The surface covered by the binder was a largely nonpolar patch of helices and adjoining loops on a helix-turn-helix protein from Jatrophihabitans. The binder was a nanobody, numbered here sequentially along its chain. Every structure and binding outcome below was computed, and none was measured.

Target sequence: MQMRVRDLAALTAYVRLLGVSQRRLAGDAGVGHATVNHLLSGRRRHCSAETAAAIERALGCPSGLFFEPVDPVEARVLATRRVTR

Starting nanobody sequence: EVQLVESGGGTVQPGGSLRLSCEVSGTGIRILALGWDRQAPGKQRELVATIIIGYGAMYADSVKGRFAISRDKDKNTVYLEMNNLKPEDTAVYYCDVVAFGRGSRPLVRSWGQGTQVTVSS

Backbone model:
Amino acid sequence: MQMRVRDLAALTAYVRLLGVSQRRLAGDAGVGHATVNHLLSGRRRHCSAETAAAIERALGCPSGLFFEPVDPVEARVLATRRVTR
Amino acid sequence: EVQLVESGGGTVQPGGSLRLSCEVSGTGIRILALGWDRQAPGKQRELVATIIIGYGAMYADSVKGRFAISRDKDKNTVYLEMNNLKPEDTAVYYCDVVAFGRGSRPLVRSWGQGTQVTVSS
Repeated sequence: MQMRVRDLAALTAYVRLLGVSQRRLAGDAGVGHATVNHLLSGRRRHCSAETAAAIERALGCPSGLFFEPVDPVEARVLATRRVTR
Repeated sequence: EVQLVESGGGTVQPGGSLRLSCEVSGTGIRILALGWDRQAPGKQRELVATIIIGYGAMYADSVKGRFAISRDKDKNTVYLEMNNLKPEDTAVYYCDVVAFGRGSRPLVRSWGQGTQVTVSS
């Protein structure tokens, strides 16, 4: 399942407030430093659910605060599968 | 140590409004984020709205435009104004705080005991 950054400005503000380096955050989350760098810079907006969860655990924030599912598919699927009568 | 006291829950009809309050107290902590989660029967706990200190508010898509979160810095209280309530908003609502504790790393993450919101016809 793909996740996306809900609000990049909020995420970067929180990381600054926390005072953790990108390298330290990546180490704490067990993810690649490049992944953290690209997510925090906005060069990359999406990641796996596992990566998102690991980052949020390392940030100590509520689950889903910074990453949301990319799957509006059920809502869009239901809308595109409208039954015409 | 952080103590949270939620209030304001109740039963309303669809389209109704409620205002939740959470008083946050504790010593030796700096708050990073504070807000609200909810858990409906048979569902996972989910984010509703959170204030990130020094930045602003964030909302779940399902409540945007209907719910408003605010903070009274003087009383250390967070509020959730819930408008146009729907049956799917029925849940226990928890006040949720992330604070920077003593030492090198956050986090004291605390929940209140919750307040029931029921939206029924």

Each trial mutated the baseline, meaning the best design so far. Mutated residues always belong to the nanobody.

Trial 1 made Y55→K in CDR2. The predicted outcome was a large loss of affinity. The tyrosine had hydrogen-bonded to the target's D7 and lain against its helical A9, A10 and A13. With lysine, no reliable complex emerged. A flexible, charged chain was probably a poor cover for these alanines.

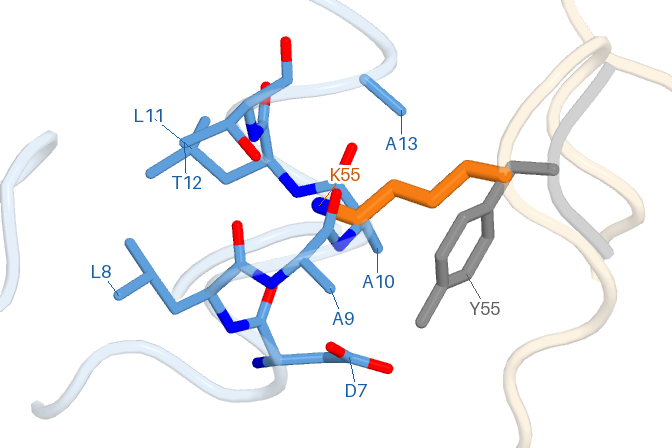
Y55→K overlaid on the baseline pose near D7, A9, A10 and A13, with the old side chain gray, the new one orange and target residues blue. Dashes in these pictures mark polar contacts in a single prediction; the discussion ignores those that don't recur across predictions.

Trial 2 introduced V98→Y in CDR3, and modelled binding was greatly reduced. Valine had rested against P62 in a target loop. The variant could not be placed with confidence, perhaps because the ring was too large for that space.

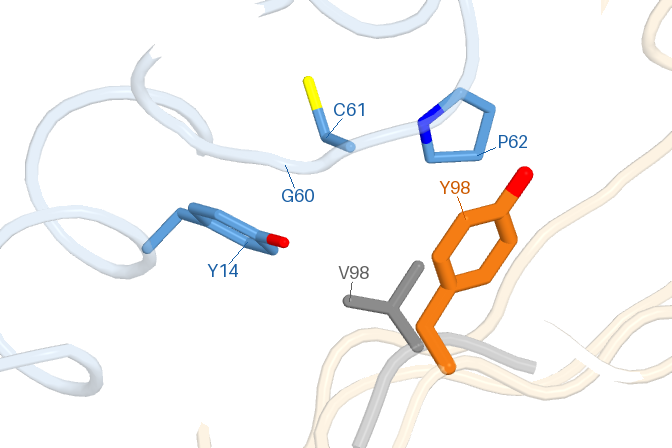
V98→Y beside the target's Y14, G60, C61 and P62.

Trial 3 combined I52→N and Y55→D in CDR2 with P106→Q in CDR3. Predicted affinity stood far below the baseline's. I52 had touched the target's A10 and F66, Y55 its alanines and D7, and P106 its L18. No dependable binding mode remained. All three replacements were polar, but their effects could not be separated.

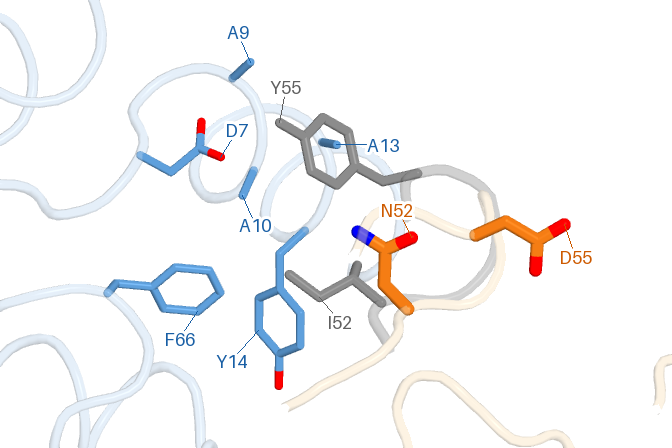
I52→N and Y55→D overlaid on the baseline pose near the target's D7, A10, A13 and F66.

In trial 4, the CDR2 variant carrying I52→E, I53→T and Y55→G lost heavily on predicted affinity. Its position on the target was uncertain. I53 had only grazed the target's L17, so the charge at 52 and the missing ring at 55 were likelier causes, though neither was isolated.

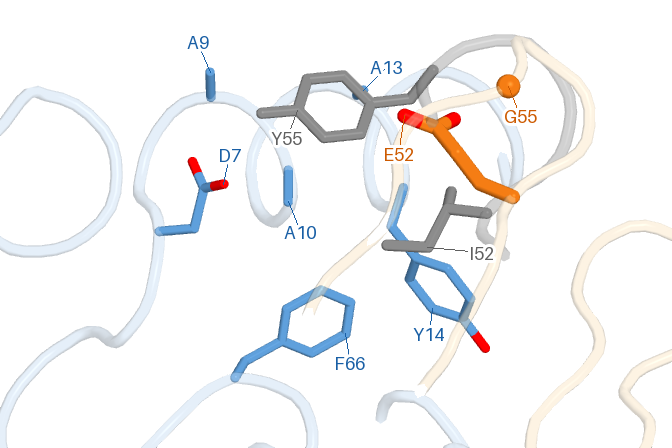
I52→E and Y55→G overlaid on the baseline pose near the target's A10, A13, Y14 and F66.

In trial 5, M58→F in CDR2 pushed computed binding downward. Methionine had reached the target's R6, A10 and L65. Phenylalanine met D7 and A10, while the nanobody's I52 picked up L65. The rigid ring may have fitted less well than an aliphatic chain.

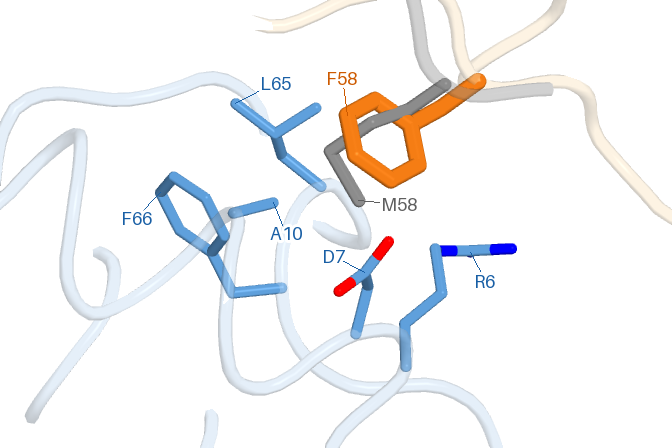
M58→F among the target's R6, D7, A10, L65 and F66.

Trial 6 made D96→A in CDR3, with a predicted loss of affinity. Aspartate had just brushed the target's P62, and alanine made no lasting contact. So small a difference did not explain the loss.

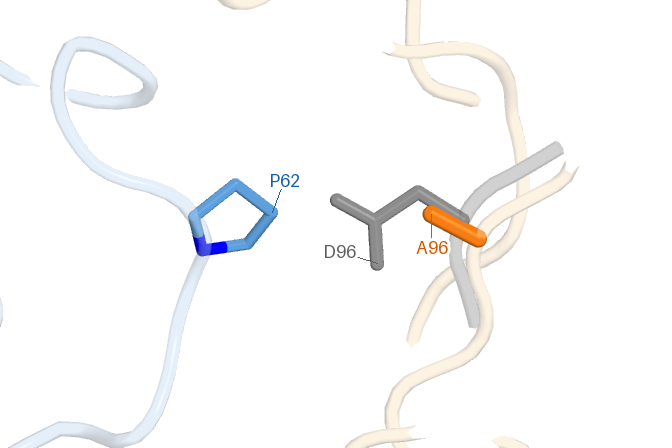
D96→A near the target's P62.

After R105→N in CDR3, in trial 7, modelled binding was essentially unchanged, and the baseline was kept. Arginine had formed a salt bridge with the target's D28 but also lain near its positive R24. Asparagine had no persistent partner. The attraction and repulsion may have roughly cancelled.

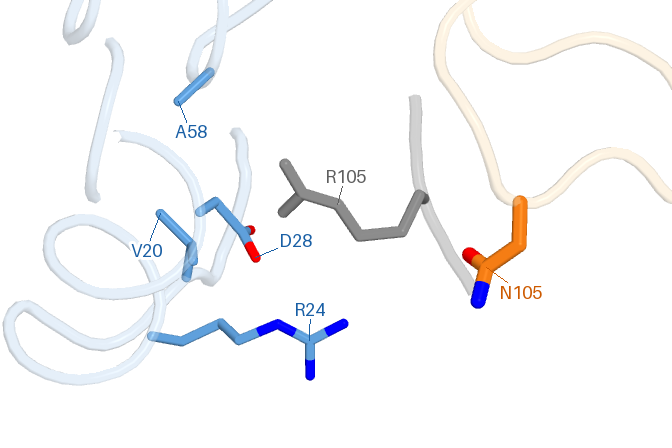
R105→N near the target's R24 and D28.

With P106→R in trial 8, predicted affinity stood above the baseline's. Proline had touched the target's L18, whereas arginine held no stable contact. The nanobody's L32 now reached L18, so the benefit may have been indirect, through a change in the shape of CDR3. This variant became the baseline.

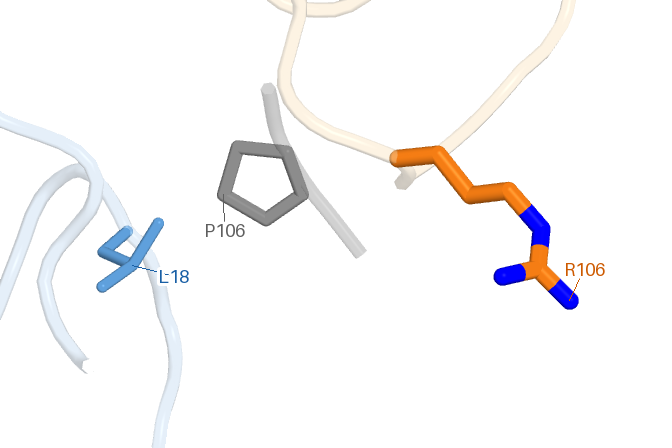
P106→R near the target's L18.

In trial 9, the variant with L32→R in CDR1, Y55→L and M58→E lost by a wide margin on predicted affinity. L32 had covered the target's Y14, L17 and L18, Y55 its alanines and D7, and M58 its R6, A10, L65 and F66. No credible complex was found. Two new charges on mostly nonpolar surface offered a plausible cause, leaving L55 itself unjudged.

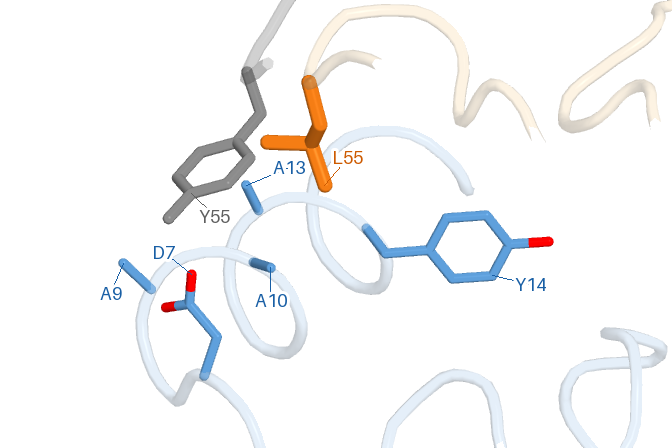
Y55→L beside the target's D7, A9, A10, A13 and Y14.

In trial 10, Y55→F left computed binding about where it was, and it was not adopted. Phenylalanine kept the contacts with the target's A9, A10 and A13 but lost the hydrogen bond to D7. Elsewhere, M58 traded the target's F66 for D7, and D96 and R109 lost loop contacts. The ring evidently mattered more than its hydroxyl.

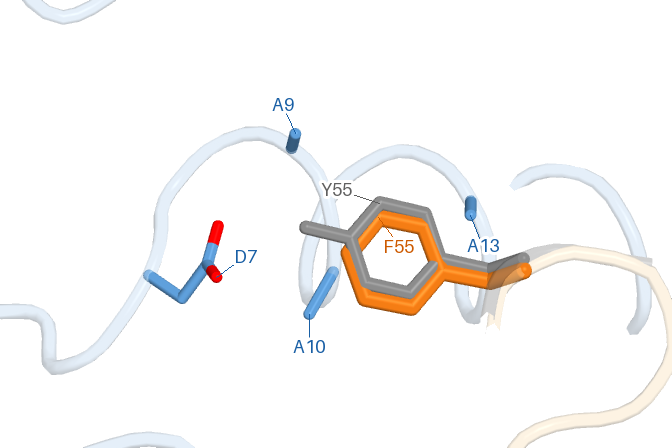
Y55→F beside the target's D7, A9, A10 and A13.

Trial 11 made L32→N. The predicted outcome was a large loss of affinity. Of leucine's target partners Y14, L17 and L18, asparagine retained only L17, and I52, M58 and D96 also lost contacts. A polar amide seemed ill suited to this hydrophobic helix face.

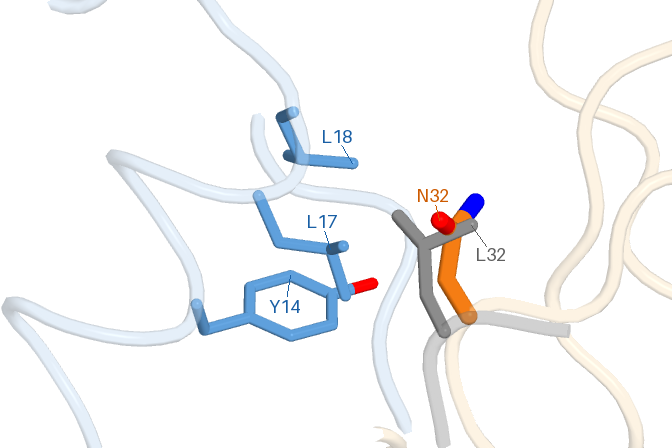
L32→N beside the target's Y14, L17 and L18.

After L107→E in CDR3, in trial 12, modelled binding was sharply reduced. Leucine had lain against the target's L18 and G60, while glutamate kept only L18. L32, I52 and M58 lost contacts too. Placing a carboxylate against nonpolar surface probably cost favorable solvation and loosened the wider fit.

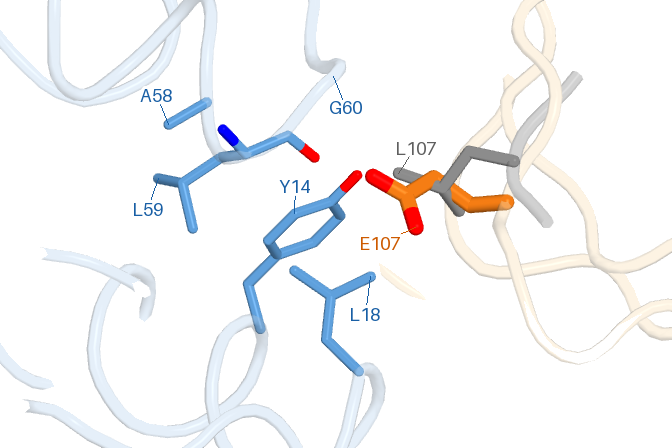
L107→E near the target's L18, A58, L59 and G60.

With A33→L in CDR1, in trial 13, predicted affinity rose above the baseline's. Alanine had scarcely reached the target's Y14, but leucine met Y14, C61 and L65. It apparently filled a hydrophobic gap between helix and loop, outweighing contacts lost by L32, M58 and D96. The mutation was carried forward.

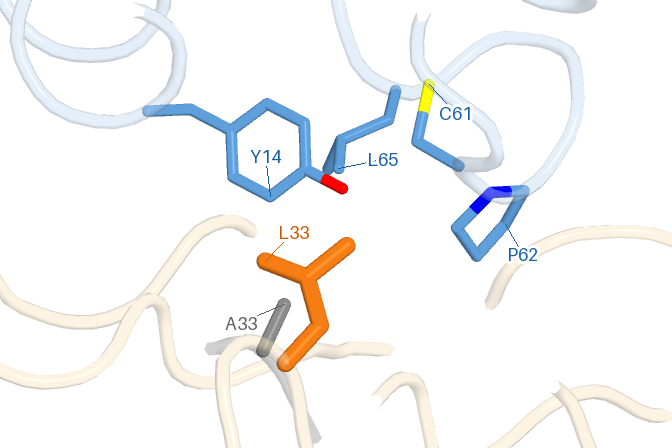
A33→L among the target's Y14, C61, P62 and L65.

In trial 14, the CDR3 variant with R105→A, L107→Y and R109→F lost heavily on predicted affinity. A105 gave up arginine's hydrogen bond to the backbone of the target's L18. Y107 kept L18, added L59 and G60, and hydrogen-bonded to the backbone of A58 and L59. F109 touched P62, as arginine had, while M58 lost the target's D7. These contacts did not account for so large a drop, and more of them was no guarantee of a better design.

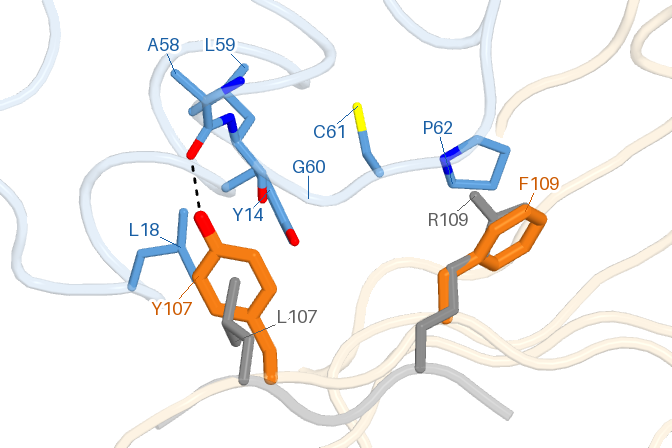
L107→Y and R109→F near the target's L18, A58, L59, G60 and P62.

In trial 15, I52→R drove computed binding steeply downward. Isoleucine had nestled among the target's A10, Y14 and F66, and the arginine variant had no well-defined placement. This nonpolar site probably could not accommodate a long, charged side chain.

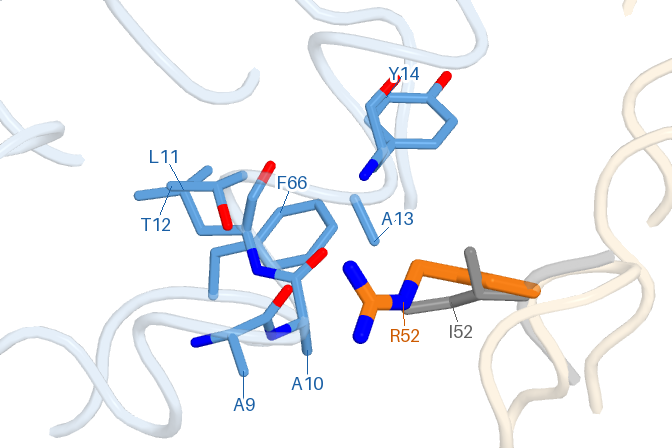
I52→R overlaid on the baseline pose near the target's A10, Y14 and F66.

Trial 16 combined Y55→F, M58→I and V98→T, for a predicted gain of affinity. F55 covered the target's three alanines without the D7 hydrogen bond. I58 kept D7, A10 and L65 but released R6. Where valine had only skimmed Y14 and G60, the similarly sized threonine hydrogen-bonded to the G60 backbone. The nanobody's R109 also exchanged its P62 contact for a hydrogen bond to the C61 backbone. Since Y55→F alone had been neutral earlier, the other two mutations were likelier contributors, though neither was isolated. All three entered the baseline.

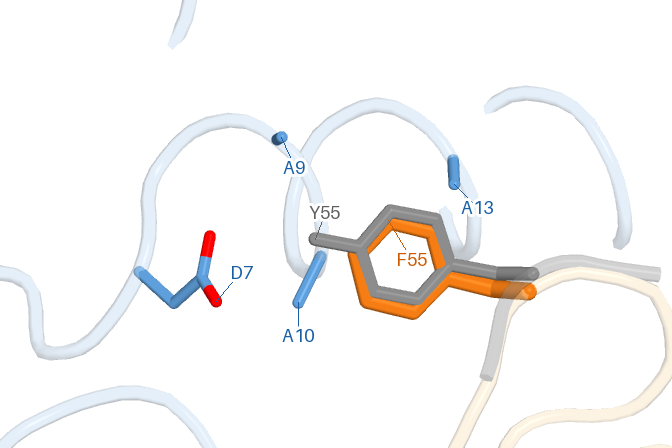
Y55→F beside the target's D7, A9, A10 and A13.

After I52→V, F55→P and T98→S in trial 17, modelled binding was much reduced. V52 kept the target's Y14 and F66 but lost A10, P55 kept A10 and A13 but lost A9, and S98 preserved the G60 hydrogen bond. I58 withdrew from D7 and A10, although L32 and L107 gained contacts. Thinner coverage around the target's A10 was a plausible cause, but no single mutation could be blamed.

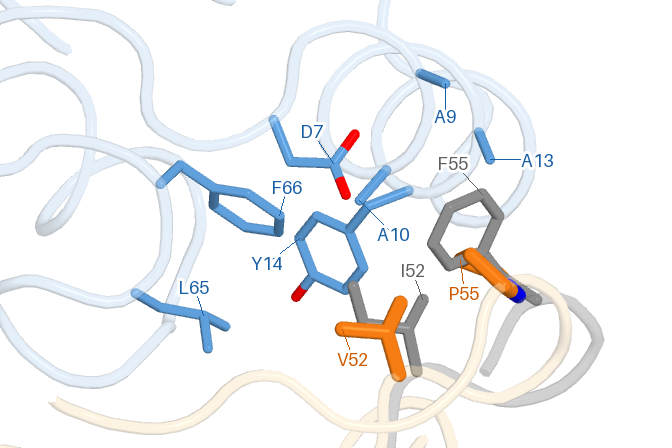
I52→V and F55→P near the target's A9, A10, A13, Y14 and F66.

With R109→N in trial 18, predicted affinity stood below the baseline's, and the mutation was dropped. Arginine had hydrogen-bonded to the backbone of the target's C61, whereas asparagine hardly reached G60. Elsewhere, L32 gained the target's Y14 and I58 traded D7 for F66. The shorter side chain probably could not sustain the bond.

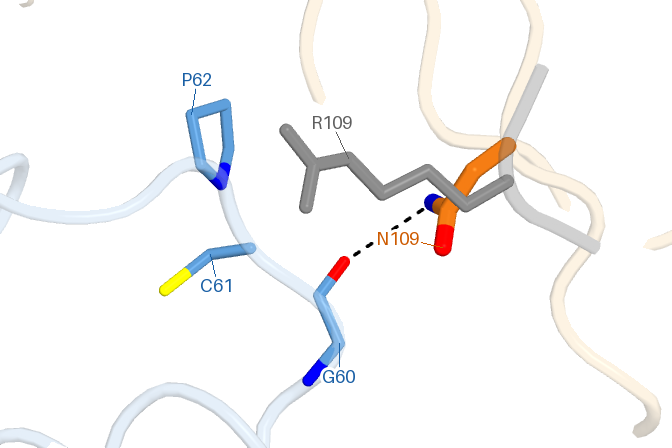
R109→N near the target's G60, C61 and P62.

In trial 19, the L33→S variant lost to the baseline on predicted affinity. Leucine had contacted the target's Y14, C61 and L65, while serine only grazed Y14 and P62. New contacts from L32 and I52 did not compensate. Like alanine before it, serine seemed too small to fill the gap.

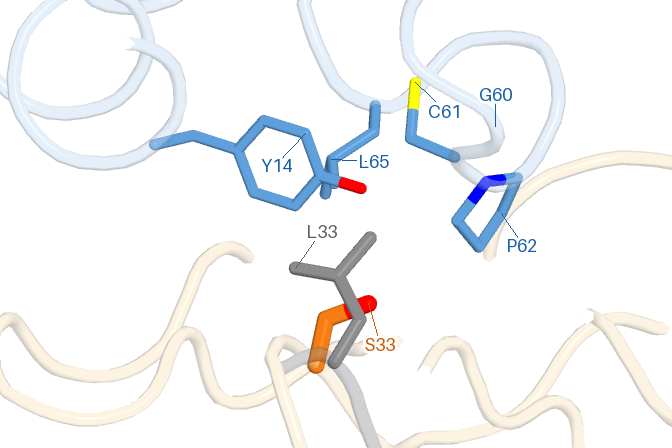
L33→S among the target's Y14, C61, P62 and L65.

The best design overall came from trial 16 and carried A33→L, Y55→F, M58→I, V98→T and P106→R. Its interface was modelled with confidence, and its predicted binding was far better than that of the starting nanobody.

Final sequence: EVQLVESGGGTVQPGGSLRLSCEVSGTGIRILLLGWDRQAPGKQRELVATIIIGFGAIYADSVKGRFAISRDKDKNTVYLEMNNLKPEDTAVYYCDVTAFGRGSRRLVRSWGQGTQVTVSS

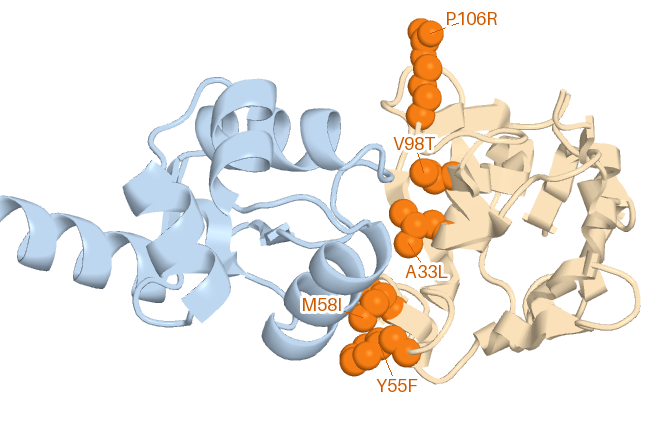
The final complex, with the target pale blue, the nanobody pale orange and the side chains that differ from the start as orange spheres.

On this target, the predictions favored a hydrophobic center with backbone hydrogen bonds at its edge. In CDR1, they favored leucine at 32 against the target's L17 and leucine at 33 between its Y14, C61 and L65. In CDR2, they favored isoleucine at 52 against A10, Y14 and F66, an aromatic ring at 55 over A9, A10 and A13, and an aliphatic chain at 58. The nanobody's L47 and T50 also met the target's L65, and its F100 was in contact with L18, but these three were never varied.

In CDR3, the preferred design had leucine at 107 against the target's L18, a small threonine at 98 bonding to the G60 backbone, and a long arginine at 109 bonding to the C61 backbone. Arginine was favored over proline at 106, and aspartate over alanine at 96, for reasons their own contacts left unclear. The hydroxyl at 55 and the early salt bridge from 105 appeared dispensable. The predictions argued against charge at 52, 55 and 107, a polar residue at 32, small residues at 33, and bulky rings at 58 and 98.